Target, the protein component of ribonuclease P from Chloroflexota: MLNRKFRLTRSNDFQRVKQKGTSFAHPIMILIKLPNPDPLLRIGISAGRTVGNAVLRNRAKRRMRASLKGFIPQLQIGWDLVFLARKPITDATYTELIGAEKQLLERAGLFKHENESSSG

Starting binder, a 118-residue nanobody (VHH): EVKLVESGGGLVQPGGSLRLSCAASGFTSIPYRMGWYRQTPGKQRDLVADINKDGDTYYGDSVKGRFTISRDNTKNTVYLQMNSLKPEDTAVYYCAAFPSLRSTTQYWGQGTQVTVSS

Structure prediction before any mutation:
């Protein structure tokens, strides 16, 4: 589960990110990123009616929260992120969730750059 | 020899309409998902809309209600009907294809310019 300090929970924040952010698509999910002027990382997770009924939507959100947890230490601060589940996520394996998230985060340029040395 | 060829871009006044087409060739089977992205200078490509082989669609919030994506699987072609165009819709529009649900492979067209200006 995501730590509470990394959660984007307010409806207005979700809507602002979805409206103004930059979107990256994978067949099972979409990542939307928007700069946050504060040195914060906030992650919201959404599953709309296209995913299915409430049981399927809640399962999708829970699985995404679990799979994203391991990426958080590797991500840049200064971003509001929204992950949107797509209908095929209901049939995706946990490994497929991890793969999709990694690809989206790479395409979005959100991983920290830690290979430069100050002694250089 | 996969190819995606966009057409239909151009110059239009605010409030106007354009229809983009993307003809896909060289795939051994119909791509699972096709869509449209747009890019302005200095920014990354941004998803506009996409559609899977079964007709399930996604629209970015900034275009929802104004743009309609559709697909003709017999011609392997995807279309984007753009109505009520605004200056902020000005961009290069790229067609993209994801061949399968499990594949990381993406194919891109060369892009077509859309300019919305009075």
């Amino acid at each position: 589960m995501l730590n509470r300090k990394f959660r984007l929970t307010r409806s207005n924040d979700f809507q602002r990110v979805k409206q103004k952010g930059t979107s990256f698509a994978h067949p099972i999910m979409i990542l939307i990123k928007l700069p946050n002027p504060d040195p914060l990382l906030r992650i919201g997770i959404s599953a709309g009616r296209t995913v299915g009924n409430a049981v399927l939507r809640n399962r999708a959100k829970r699985r995404m929260r679990a799979s994203l947890k391991g990426f958080i230490p590797q991500l840049q601060i200064g971003w509001d992120l929204v992950f949107l589940a797509r209908k095929p996520i209901t049939d995706a394996t946990y490994t497929e969730l991890i793969g999709a998230e990694k690809q989206l985060l790479e395409r979005a340029g959100l991983f920290k750059h830690e290979n430069e040395s100050s002694s250089g | 020899e996969v190819k995606l060829v966009e057409s239909g871009g151009g110059l239009v006044q605010p409030g106007g309409s354009l229809r983009l087409s993307c003809a896909a060739s060289g795939f051994t089977s119909i791509p699972y998902r096709m869509g449209w992205y747009r890019q302005t200078p200095g920014k990354q490509r941004d998803l506009v809309a996409d559609i899977n082989k079964d007709g399930d669609t996604y629209y970015g919030d900034s275009v929802k209600g104004r743009f309609t994506i559709s697909r003709d699987n017999t011609k392997n072609t995807v279309y984007l009907q753009m109505n009520s165009l605004k200056p902020e819709d000005t961009a290069v529009y790229y067609c993209a294809a994801f061949p399968s649900l499990r594949s990381t492979t993406q194919y891109w067209g060369q892009g077509t310019q859309v300019t919305v200006s009075s």

The target site centres on a strand running from Thr22 to His26, the loop residue Pro27 that follows it, and the strand residues Ile30 and Leu84. It extends to Arg86 in another loop and to Pro88, Glu96, Gln103 and Arg107 in helices. The nanobody meets this surface with its framework as well as its three CDR loops, and its Leu47 forms a main-chain hydrogen bond with target Ser23.

Numbering is sequential along each chain and follows no antibody scheme. Each candidate carries one replacement in the best binder so far, called the template. All structures and outcomes are computed predictions, not laboratory measurements.

## Candidate 1: N52Y

Binder Asn52, in CDR2, has no consistent contact with the target. The N52Y variant is predicted to perform worse than the template. The nanobody docks differently, with Tyr52 against target Lys20, which suggests that the original arrangement does not readily accommodate the ring.

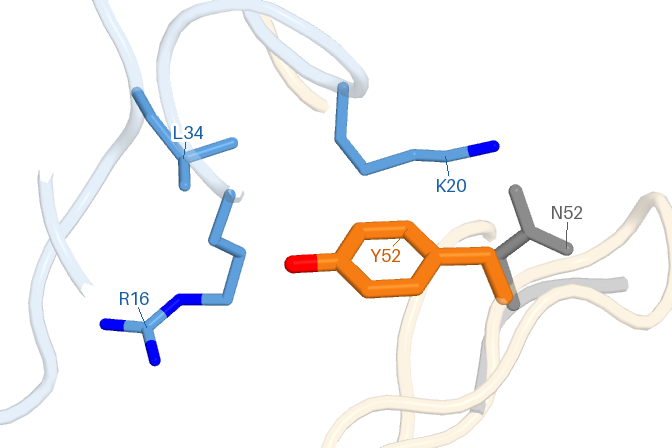
N52Y near target Arg16, Lys20 and Leu34, with the template overlaid on the variant's pose, the old side chain in gray, the new one in orange and target residues in blue. In every panel, a dashed line is a polar contact in that particular model; only those that persist from model to model count as bonds in the text.

## Candidate 2: Q106W

Binder Gln106, in CDR3, only grazes target Arg107. Once Q106W is introduced, the predicted interaction weakens sharply. No reliable docking remains, so the cause is uncertain, although a rigid indole may be a poor substitute for a flexible polar side chain.

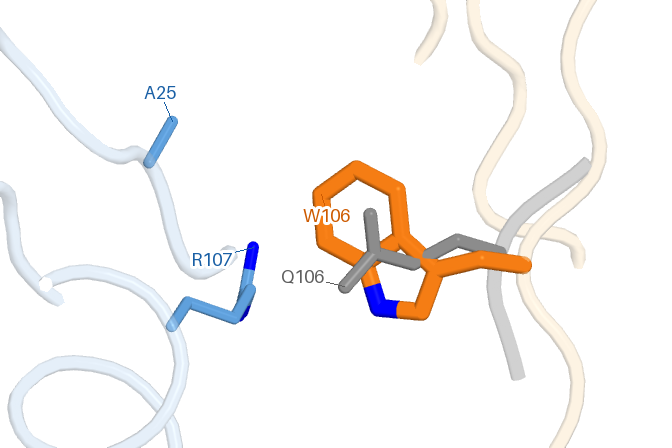
Q106W overlaid on the template's pose, with target Ala25 and Arg107.

## Candidate 3: Q106V

The same binder glutamine, at the edge of target Arg107, becomes a small, branched valine. The net prediction for Q106V is much poorer binding. The binder again lacks a well-defined placement. Since valine is smaller than glutamine, excess bulk cannot explain both results.

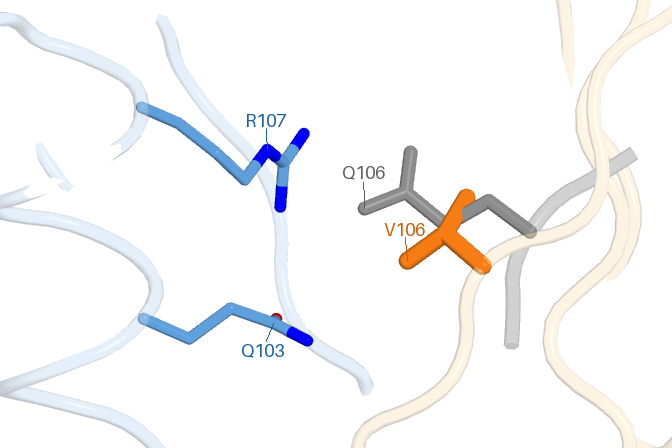
Q106V with target Gln103 and Arg107.

## Candidate 4: Y32M

Binder Tyr32, in CDR1, rests against target Pro27. Against the target, the Y32M variant is predicted to perform far worse than the template, and no dependable complex emerges. Aromatic rings stack well on proline, and a flexible methionine probably cannot supply the same flat surface.

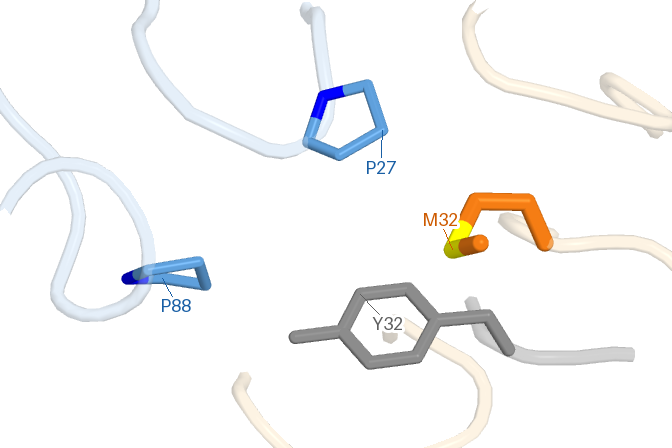
Y32M with target Pro27 and Pro88.

## Candidate 5: S29F

Binder Ser29, also in CDR1, makes no lasting target contact. With S29F in place, the modelled interaction becomes much weaker and the docking uncertain. Target contacts do not explain this, though a large hydrophobic group might alter the shape of the loop.

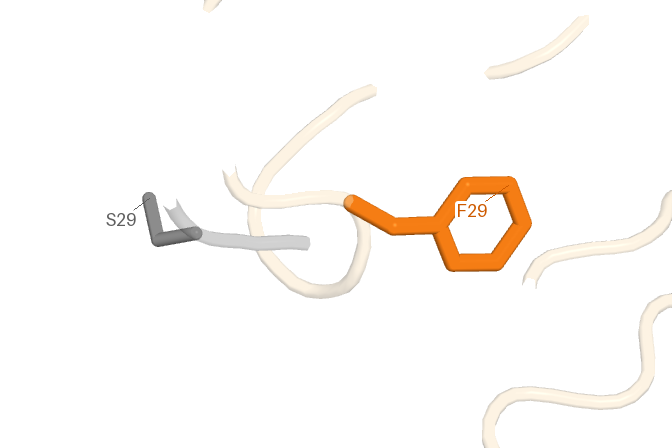
S29F overlaid on the template's pose, with no target residue near enough to draw.

## Candidate 6: Q106Y

Tyrosine, an aromatic residue with a polar tip, replaces binder Gln106 where it brushes target Arg107. The computed result for Q106Y is much poorer binding, with no settled placement. Tryptophan, valine and tyrosine differ widely in shape, so the shared problem may be loss of the flexible amide. The starting binder remains the template.

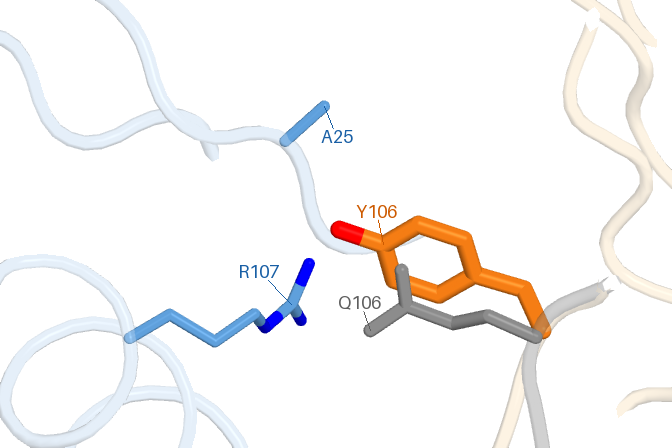
Q106Y overlaid on the template's pose, with target Ala25 and Arg107.

## Candidate 7: L101V

Binder Leu101, in CDR3, lies against target Pro88, and valine offers a shorter hydrophobic side chain. The L101V variant is predicted to perform better than the template and is carried forward.

Val101 keeps the contact with target Pro88, and the gains appear elsewhere. Binder Tyr37 and Gln106 form hydrogen bonds to target Arg107, and binder Phe98 meets target Ala25. The smaller residue may let CDR3 and the adjacent framework settle more closely on the target.

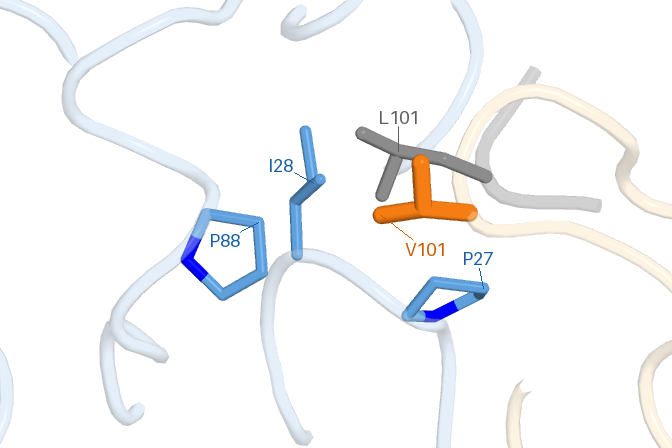
L101V with target Pro27, Ile28 and Pro88.

## Candidate 8: N52Y

In the template carrying Val101, binder Asn52 still has no regular partner on the target. Once N52Y is introduced, the predicted interaction weakens greatly. The nanobody adopts a different pose, with Tyr52 against target Arg16 and Lys20. As in candidate 1, the ring seems to fit poorly into the template's binding arrangement, and the replacement is dropped.

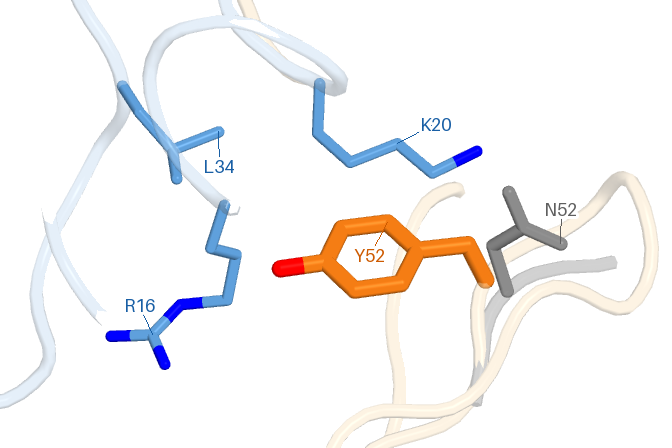
N52Y near target Arg16, Lys20 and Leu34, with the template overlaid on the variant's pose.

## Candidate 9: D50W

Binder Asp50, in CDR2, forms a salt bridge with target Arg86. For D50W, the prediction is much poorer binding, and the nanobody cannot be placed with confidence. Tryptophan removes the negative charge and adds considerable bulk, and either change could be responsible.

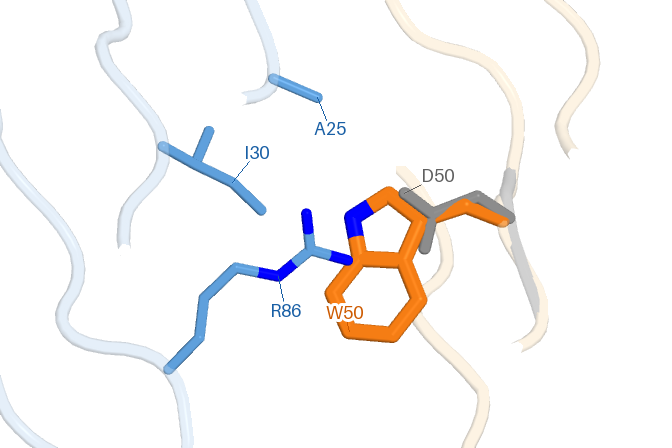
D50W overlaid on the template's pose, with target Ala25, Ile30 and Arg86.

## Candidate 10: R102Q

Binder Arg102, in CDR3, lies along target Glu96 and forms a salt bridge with it. The R102Q variant is predicted to perform far worse than the template and yields no reliable complex. Glutamine is polar but shorter and neutral, so loss of the charge pair is the likely cause.

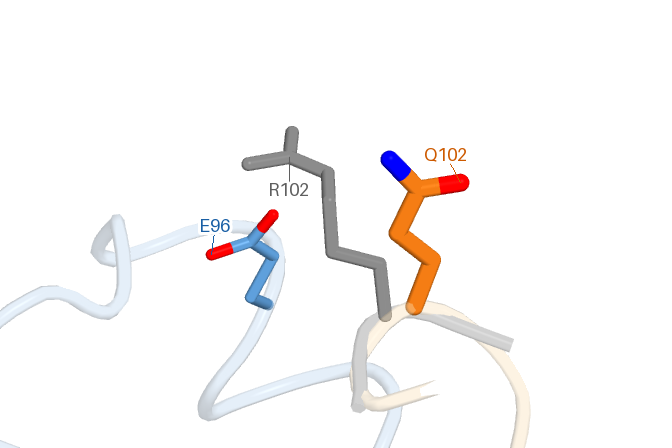
R102Q overlaid on the template's pose, with target Glu96.

## Candidate 11: R33W

Binder Arg33, in CDR1, sits against target Arg86, bringing two positive charges close together. Once R33W is introduced, the modelled interaction strengthens, and the template now carries both L101V and R33W.

Trp33 contacts target Pro27 and Arg86 and donates a hydrogen bond to the Pro27 backbone. Binder Tyr32 also gains contact with target Pro88. The benefit plausibly combines relief of charge repulsion with a broad ring suited to proline and arginine surfaces.

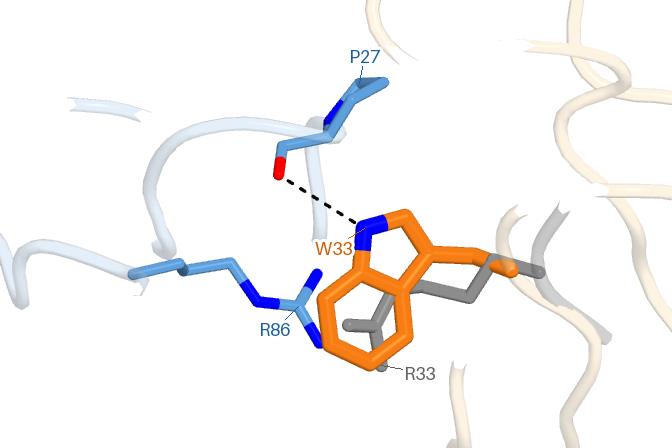
R33W with target Pro27 and Arg86.

## Candidate 12: D50S

Binder Asp50, still paired with target Arg86, becomes a small, neutral serine. The expected effect of D50S is much poorer binding, with no clear docking geometry. Serine adds no bulk, so the missing salt bridge is the simplest explanation for both this result and that of D50W.

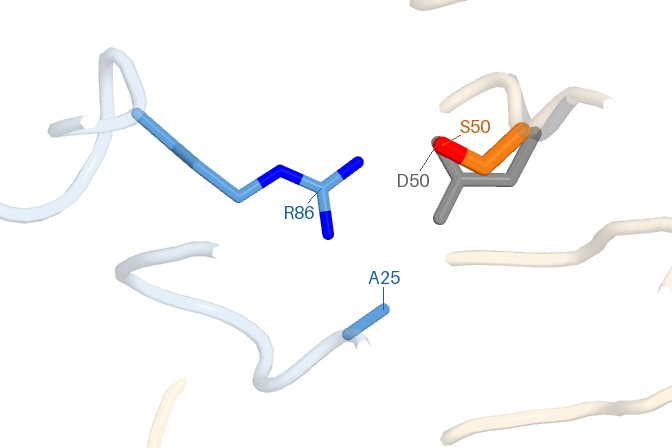
D50S overlaid on the template's pose, with target Ala25 and Arg86.

## Candidate 13: Y58R

Binder Tyr58, in CDR2, covers the hydrophobic target residues Ile30 and Leu84. The Y58R variant is predicted to fare far worse than the template, and its position on the target is unresolved. Arginine probably covers this patch poorly, and it would bring a positive charge near target Arg86.

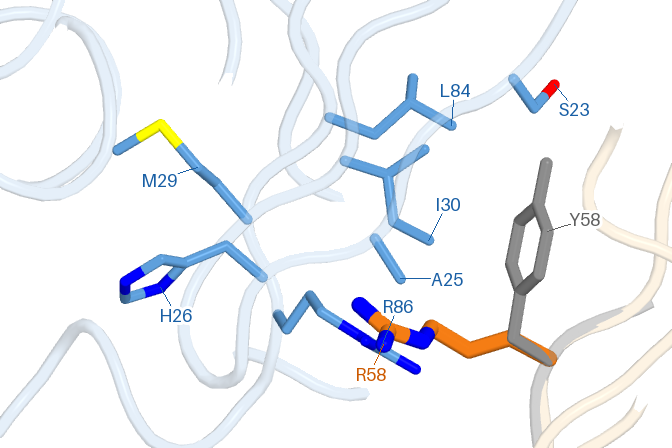
Y58R overlaid on the template's pose, with target residues including Ile30, Leu84 and Arg86.

## Candidate 14: R102K

Lysine replaces binder Arg102, the salt-bridge partner of target Glu96. With R102K in place, the predicted interaction persists about unaltered, and the template keeps arginine. Lys102 forms the same salt bridge. Together with R102Q, this suggests that the position needs a positive charge on a long side chain, which either residue can provide.

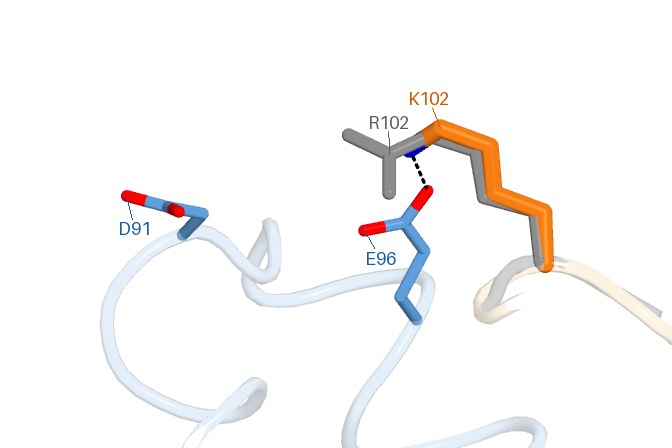
R102K with target Asp91 and Glu96.

## Candidate 15: D50G

Glycine removes the side chain through which binder Asp50 pairs with target Arg86. The computed outcome for D50G is much poorer binding, again without a trustworthy pose. Added backbone flexibility may contribute, but the feature common to tryptophan, serine and glycine is the absence of a carboxylate.

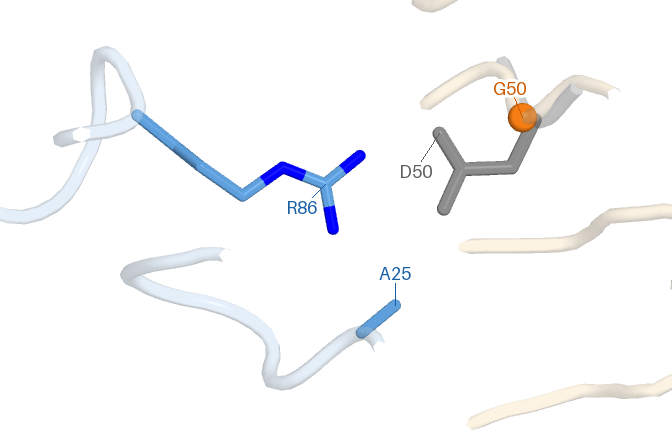
D50G overlaid on the template's pose, with target Ala25 and Arg86.

## Candidate 16: S100Y

Binder Ser100, in CDR3, makes only glancing contact with target Pro27. The S100Y variant is predicted to perform far worse than the template.

Tyr100 engages that proline no more than serine does. Meanwhile, binder Phe98 loses contact with target Ala25 and His26, and binder Gln106 loses its hydrogen bond to target Arg107. The ring appears to disturb the seating of CDR3 without adding anything in return, and Ser100 is retained.

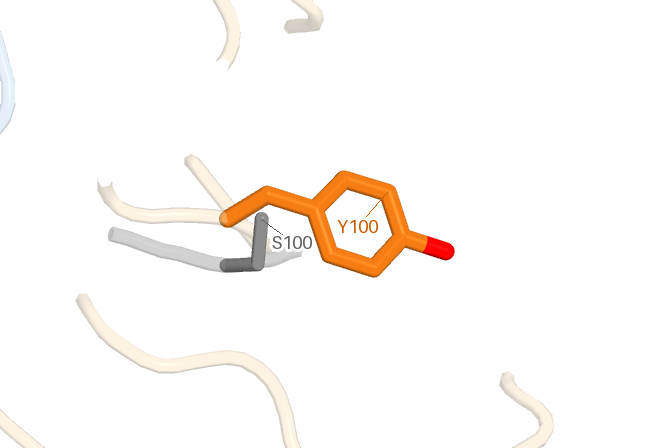
S100Y, with no target residue near enough to draw.

## Candidate 17: N52Y

Binder Asn52 has no stable target contact in the template carrying Trp33 and Val101. Once N52Y is introduced, the predicted interaction strengthens, and the replacement is kept.

Tyr52 forms a hydrogen bond to the backbone of target Pro27 and lies against target Pro27, Arg86 and Pro88. Binder Trp33 gives up its own bond to that backbone and its contact with target Arg86, and now reaches target Ala25. Binder Tyr32 gains contact with target Pro27, as does binder Tyr58 with target Arg86, while binder Phe98 leaves target Ala25.

This candidate differs from candidate 8 only by R33W, so the effect of Tyr52 depends on binder position 33. A plausible reading is that tryptophan can shift to share the surface with tyrosine in a way that arginine cannot.

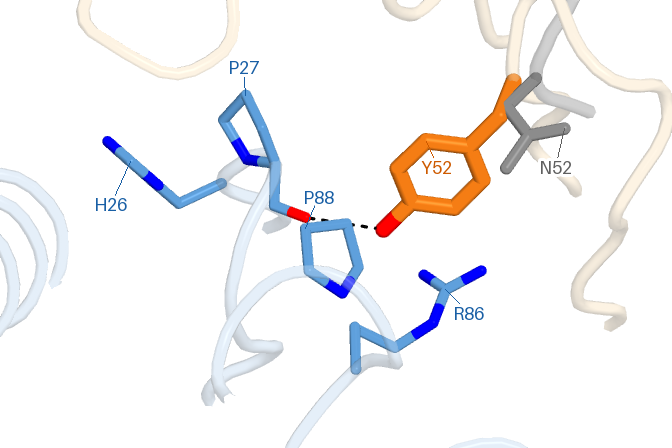
N52Y with target His26, Pro27, Arg86 and Pro88.

## Final design

The best design overall is candidate 17, which combines R33W, N52Y and L101V. It is predicted to bind far better than the starting nanobody, and its interface is modelled with confidence.

Final sequence: EVKLVESGGGLVQPGGSLRLSCAASGFTSIPYWMGWYRQTPGKQRDLVADIYKDGDTYYGDSVKGRFTISRDNTKNTVYLQMNSLKPEDTAVYYCAAFPSVRSTTQYWGQGTQVTVSS

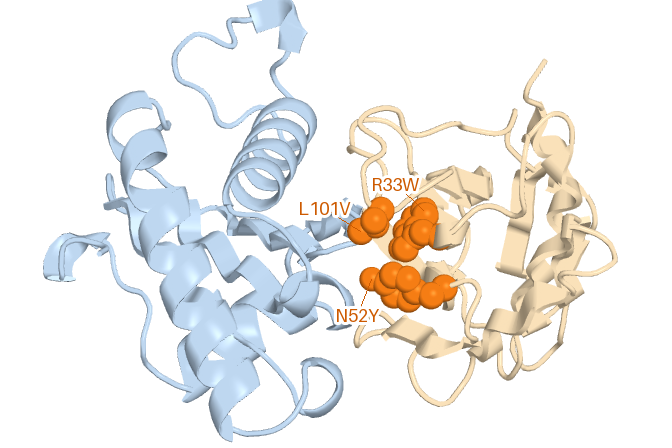
The whole final complex, with the target in pale blue, the binder in pale orange and the side chains changed by R33W, N52Y and L101V as orange spheres.

## What the target favors

The predictions favor an aromatic cluster around target Pro27, Arg86 and Pro88, supplied by binder Tyr32, Trp33 and Tyr52, with binder Tyr58 extending it over target Ile30 and Leu84. Tyrosine at binder position 52 helps only in the template that already has Trp33, so a rejected replacement can merit another test after a neighbor changes.

They also favor complementary charges: aspartate at binder position 50 for target Arg86, and arginine or lysine at binder position 102 for target Glu96. In CDR3, valine is preferred to leucine at position 101, and glutamine at position 106 supplies a hydrogen bond to target Arg107. Binder framework residues Tyr37, Gln44, Asp46 and Leu47 hold the target strand from Thr22 to Ala25, and binder Phe98 and Thr104 meet target Gln103, although no candidate tests these positions.

The changes to avoid, according to the predictions, are neutralizing either salt bridge, placing positive charge beside target Arg86, giving up the rings at binder positions 32 and 58, and exchanging binder Gln106 for a hydrophobic or aromatic residue. Large rings are also disfavored at binder Ser29 and Ser100, which have little or no contact with the target.